How does a small protein grip a surface where oily side chains lie among charges and exposed backbone? This site on the YjcQ protein poses that problem: a partner must cover the nonpolar groups while compensating the polar ones for the water they lose.

The target sequence is: MEVRTMAKDDMFKIIYCILKELYECMKQGVNVNKEDISYERFGIPYSYWLDIIIQMQEKGFINGVRCRMTKGTGRIVNYDEIGITFDGVEYLEENSVMKKVRETLKDIKDIVPRL

The starting binder, a 76-residue miniprotein, is: QEEIDLEALSLEELARLAVRYFRRFQRGQGFGYRFRFDFAEMQRFFRRMQRRRPRWLRRFLRPILRNLLRRARQQQ

All structures and changes in binding here are computed, and none is measured at the bench. Every edit is made to the binder.

## Two arginines in helix 3

What happens with R to I at position 59 and R to F at position 71? R59 grazes target E94, while R71 hydrogen-bonds to the backbone of target Q28 and rests against G29.

Predicted affinity hardly moves, and the start remains the running best. Neither new residue keeps a steady contact, though binder F31 now meets target G29. Both arginines seem dispensable.

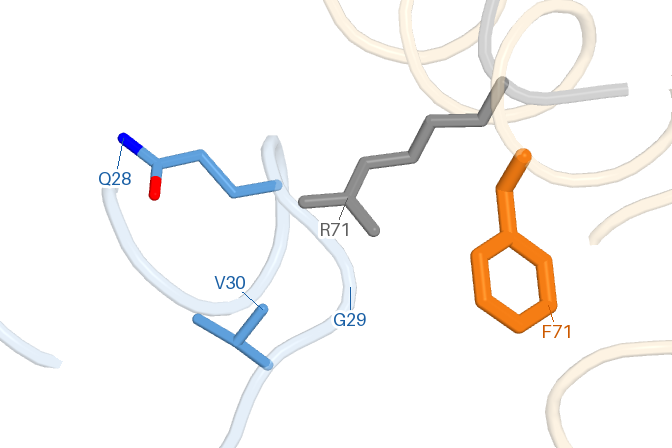
R to F at position 71 near target Q28, G29 and V30, with the old side chain gray, the new orange and target residues blue. These views use one predicted model apiece and draw its polar contacts as dashes; the discussion ignores those that don't recur across predictions.

## A pair of phenylalanines

What about F to M at position 37 with F to E at position 46? Both rings lie against target F86, and F37, in the binder's loop, also touches target M26.

The pair is predicted to destabilize the complex and is dropped. No reliable pose emerges. Removing rings and adding charge beside a nonpolar patch may both be costly.

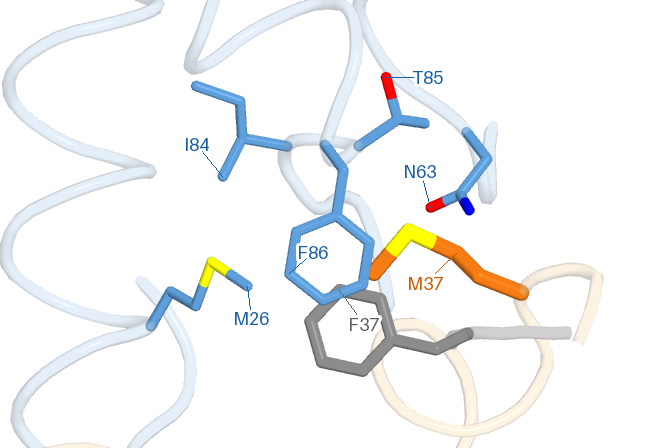
F to M at position 37, with target M26 and F86.

## A loop glycine

Does G to T at position 32 matter, when the glycine only brushes target N31?

Predicted affinity is essentially unchanged, so glycine stays. Threonine merely skims target G29, V30 and N31, probably burying too little to count.

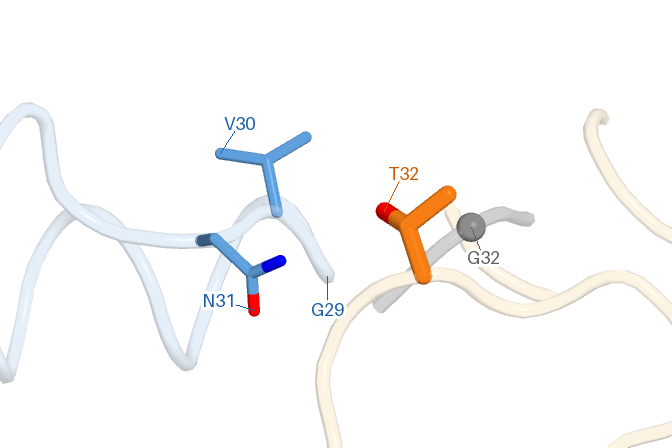
G to T at position 32, beside target G29, V30 and N31.

## Leucines and a lysine

How does a candidate fare with F to L at positions 37 and 45, plus R to K at position 71? On the target, F37 covers M26 and F86, F45 covers F86 and E90, and R71 reaches Q28 and G29.

Predicted affinity is lower, and the edits are discarded. The binder cannot be placed with confidence. Leucine may lack the breadth of a ring, although no single edit can be blamed.

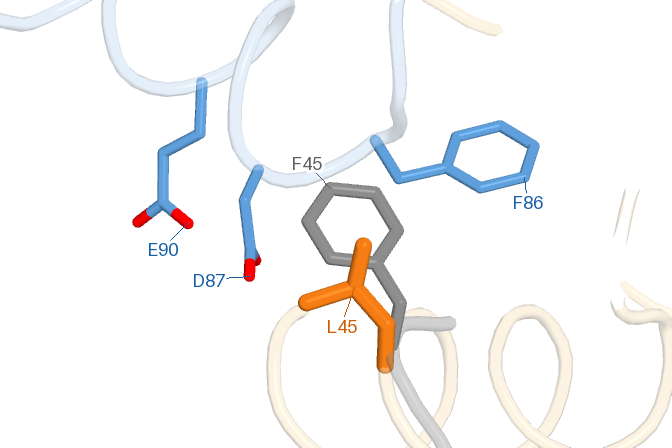
F to L at position 45, overlaid on the earlier pose, with target F86, D87 and E90.

## Methionine and tryptophan

What follows from M to H at position 49 and W to Y at position 56? M49 touches target E90. W56 lies along target V89, E90, E93 and E94, hydrogen-bonding to the last.

Together they are predicted to destabilize the complex, so neither is kept. The pose is uncertain, but more polar replacements might cover this target helix less well.

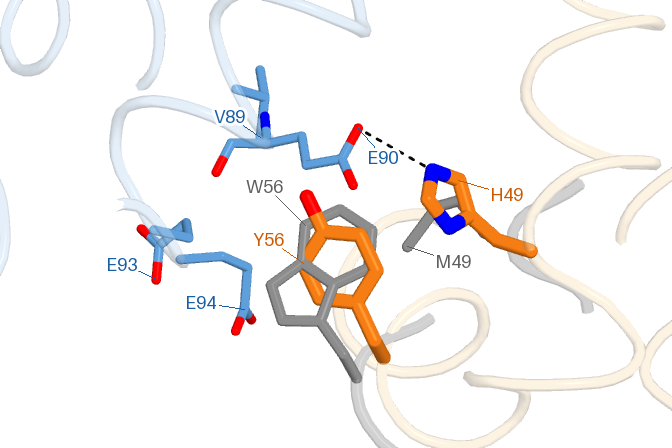
W to Y at position 56 and M to H at position 49, with target V89, E90, E93 and E94.

## Amides for arginines

What do R to N at position 36 and R to Q at position 71 do? R36 has a backbone hydrogen bond to target N63 and a salt bridge to E81; R71 bonds to target Q28's backbone.

Predicted affinity holds level, and the running best stands. N36 keeps the backbone bond without the bridge, and Q71 only grazes target G29. Exposed salt bridges often contribute little, which may apply here.

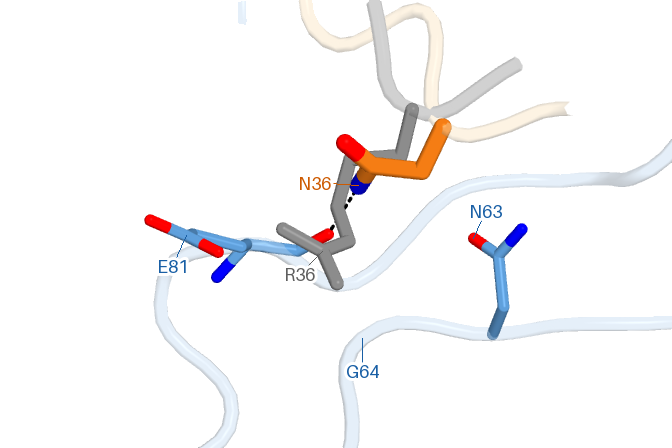
R to N at position 36, near target N63 and E81.

## A loop phenylalanine

Will F to L at position 31 register? The ring makes only glancing contact with target G29.

The complex is predicted to be about as stable, and the edit is not adopted. Leucine brushes target N31, and binder R71 loses its bond to target Q28, again suggesting that bond matters little.

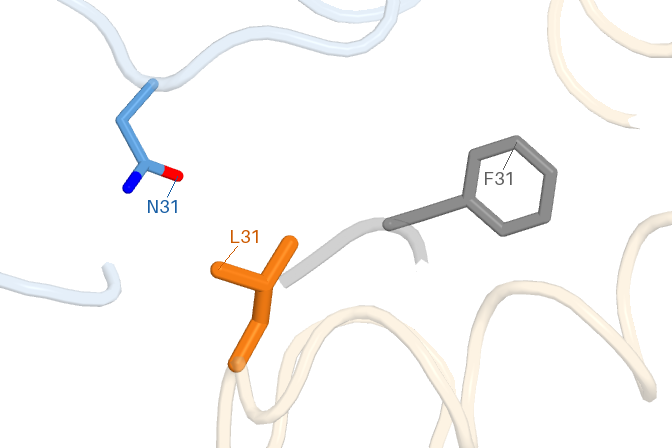
F to L at position 31 near target N31, with the old binder overlaid on the new pose.

## A hydroxyl and an amide

What comes of F to Y at position 35 with R to Q at position 71? F35 sits against target M26, and R71 contacts target Q28 and G29.

Predicted affinity is higher, making this the running best. Y35 still touches target M26 and adds a hydrogen bond to its backbone, while Q71 has no lasting contact. The added bond is a plausible cause, though tyrosine is never tested alone.

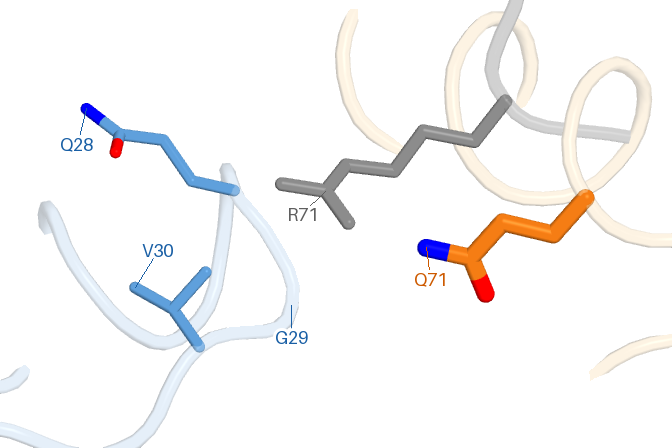
R to Q at position 71, with target Q28, G29 and V30.

## Around the start of helix 3

How about R to H at position 53 and W to E at position 56? In the running best, R53 forms a salt bridge with target E94, and W56 covers target V89 and E93, hydrogen-bonding to E93.

This candidate is predicted to destabilize the complex and is set aside. With no dependable pose, we can only infer that trading a large ring and a positive charge for glutamate and histidine suits an acidic helix poorly.

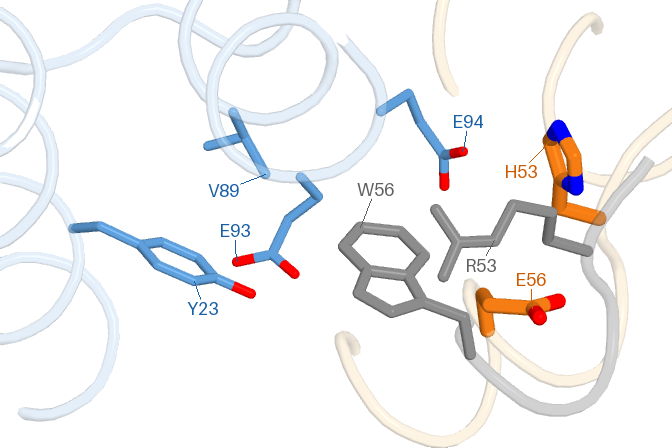
W to E at position 56 and R to H at position 53, with target V89, E93 and E94.

## Loops and helix 3

What if we combine G to Q at position 32, R to I at position 53 and F to M at position 60? G32 skims target N31, R53 pairs with target E94, and F60 nestles among target Y23, M26, F86 and V89.

Predicted affinity is far lower, and nothing carries forward. No trustworthy pose results. Losing the well-surrounded F60 ring is a reasonable suspect, but the other edits could contribute.

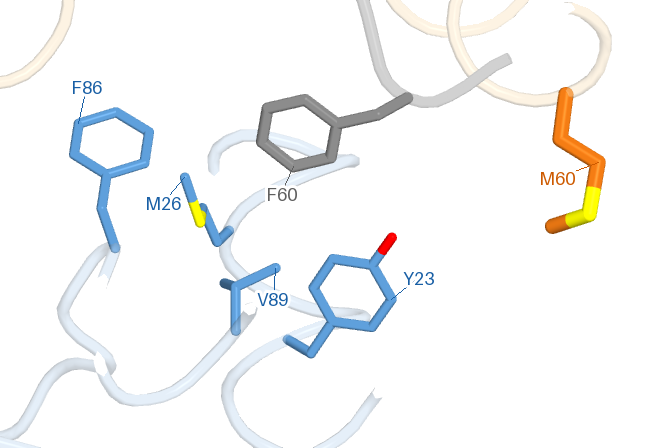
F to M at position 60, overlaid on the earlier pose, among target Y23, M26, F86 and V89.

## Position 46 alone

What does F to M at position 46 do, given that this ring touches target F86?

It leaves predicted affinity much the same, and phenylalanine stays. Methionine makes no steady contact, while binder R36 settles against target N63. This ring appears optional, so the earlier loss may reflect glutamate's charge or the edit at position 37.

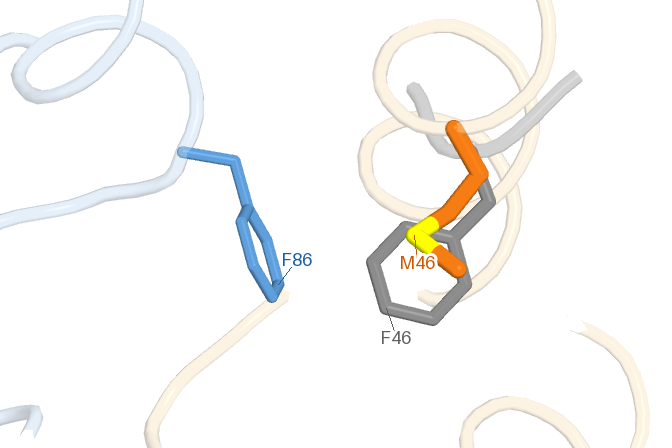
F to M at position 46, beside target F86.

## Arginine and proline

Where do R to N at position 36 and P to E at position 63 lead? R36 engages target N63 and E81, while P63 scarcely reaches target K27.

They are predicted to stabilize the complex, and both join the running best. N36 keeps the backbone bond. E63 forms a salt bridge with target K27, despite the like charge of target E24 nearby. Binder F60 and N67 also gain contacts with K27, and binder F45 with target V89. Closer engagement of that lysine may explain the gain, though neither edit is isolated.

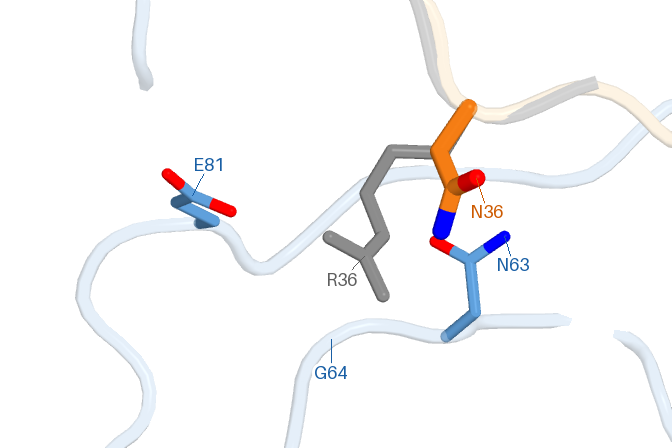
R to N at position 36, with target N63, G64 and E81.

## Helices 1 and 2

What should we expect from F to S at position 22 and R to H at position 48? F22 leans on target F86, and R48 bridges to target D87 and E90.

Predicted affinity is much lower, so both are rejected. S22 has no steady contact and H48 only hydrogen-bonds to target E90, although binder I64 gains target M26. Lost nonpolar cover, lost charge pairing or both could be responsible.

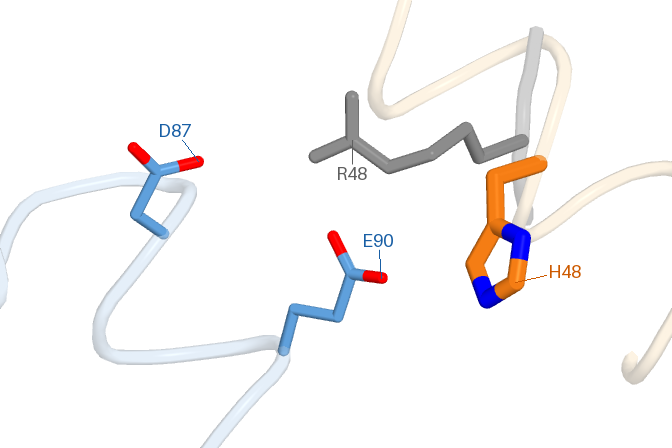
R to H at position 48, with target D87 and E90.

## Position 35 again

And Y to H at position 35? The tyrosine rests on target M26 and bonds to its backbone.

Histidine is predicted to stabilize the complex and is kept. It hydrogen-bonds to target N63 and lies against I82 and G83. Binder G32 and R34 gain backbone bonds to target N31, and binder F25 meets target G29; binder Y33 leaves target M26, and N36 loses its bond to target N63. The smaller polar ring apparently lets the loop seat differently.

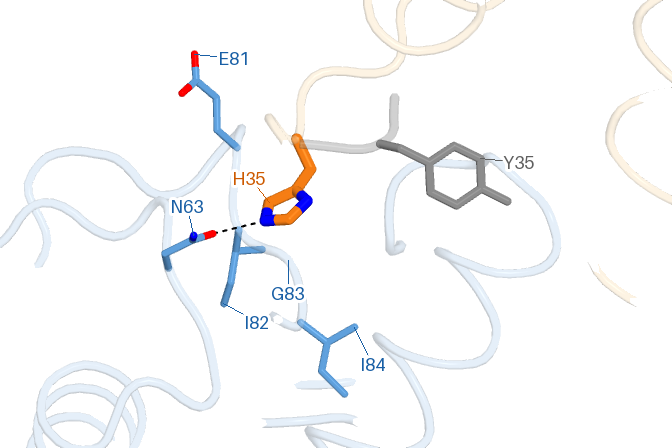
Y to H at position 35 near target N63, I82 and G83, with the old binder overlaid on the new pose.

## Moving a negative charge

What results from F to Y at position 25, N to E at position 36 and E to V at position 63? F25 touches target G29, N36 grazes target N63 and E81, and E63 pairs with target K27.

The trio is predicted to destabilize the complex greatly and is dropped. Its placement is unresolved, so repulsion from target E81, the lost bridge and a crowded hydroxyl remain guesses.

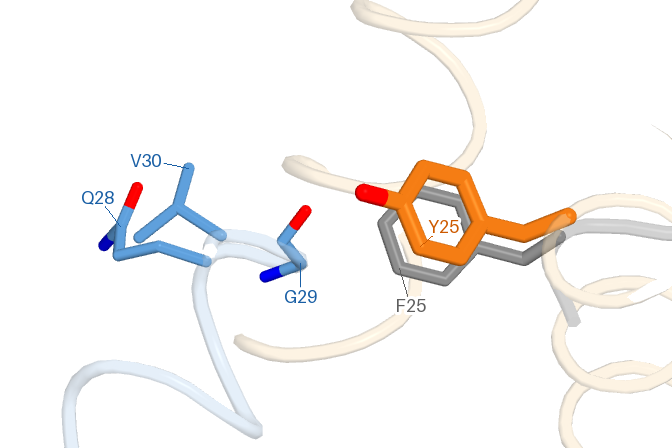
F to Y at position 25, overlaid on the earlier pose, near target Q28, G29 and V30.

## Along helix 3

How do L to A at position 65, N to S at position 67 and Q to L at position 71 play out? L65 has no steady target contact. N67 bonds to target K27's backbone and touches Q28, whose backbone now bonds to binder Q71.

Predicted affinity is higher, and this becomes the running best. S67 keeps the K27 bond, while A65 and L71 make no steady contact. Binder Y21 gains hydrogen bonds to the backbone of target M26, K27 and G29, as binder R34 loses contacts with target N31 and D80. Smaller side chains may let Y21 approach, but the credit cannot be divided.

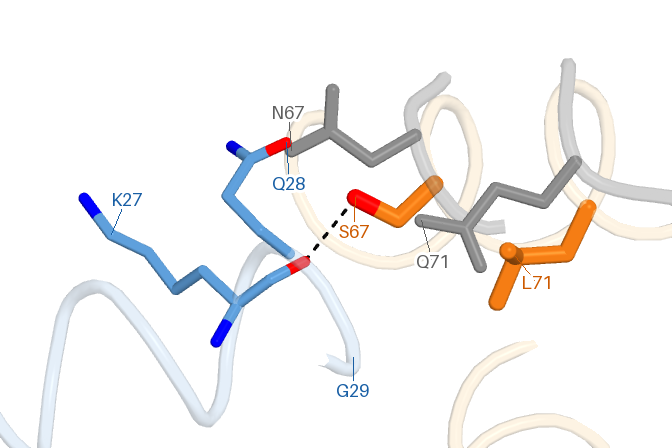
N to S at position 67 and Q to L at position 71, with target K27, Q28 and G29.

## What the target wants

That candidate is the best overall, with predicted affinity far higher than the start's. It carries H35, N36, E63, A65, S67 and L71.

Its sequence is: QEEIDLEALSLEELARLAVRYFRRFQRGQGFGYRHNFDFAEMQRFFRRMQRRRPRWLRRFLREIARSLLRLARQQQ

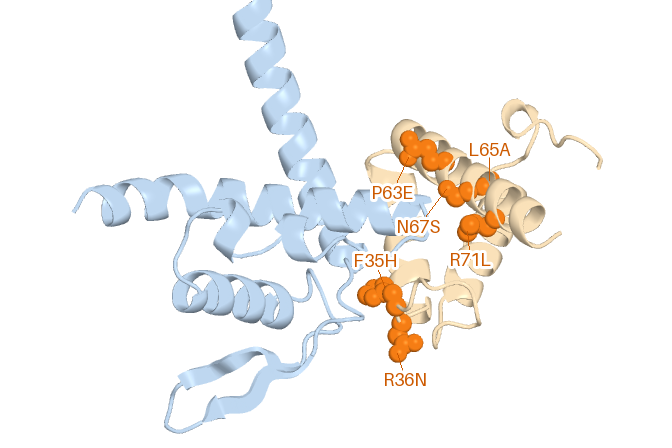
The final complex, with the target pale blue, the binder pale orange and side chains that differ from the start as orange spheres.

The predictions favor aromatic cover over target Y23, M26, F86 and V89, supplied by binder F22, F37, F45, W56 and F60. Around it they favor complementary charges, with binder R48 facing target D87 and E90, and binder E63 facing target K27. Both lessons rest on combined edits. The clearest single preference is histidine at position 35, which finally bonds to target N63 and the backbone of E81 and I84. Hydroxyls at binder positions 21 and 67 likewise meet target backbone.

The predictions argue against shrinking those central rings or placing acids beside the target's nonpolar patch and glutamates. Binder positions 31, 32, 59 and 71 appear more forgiving.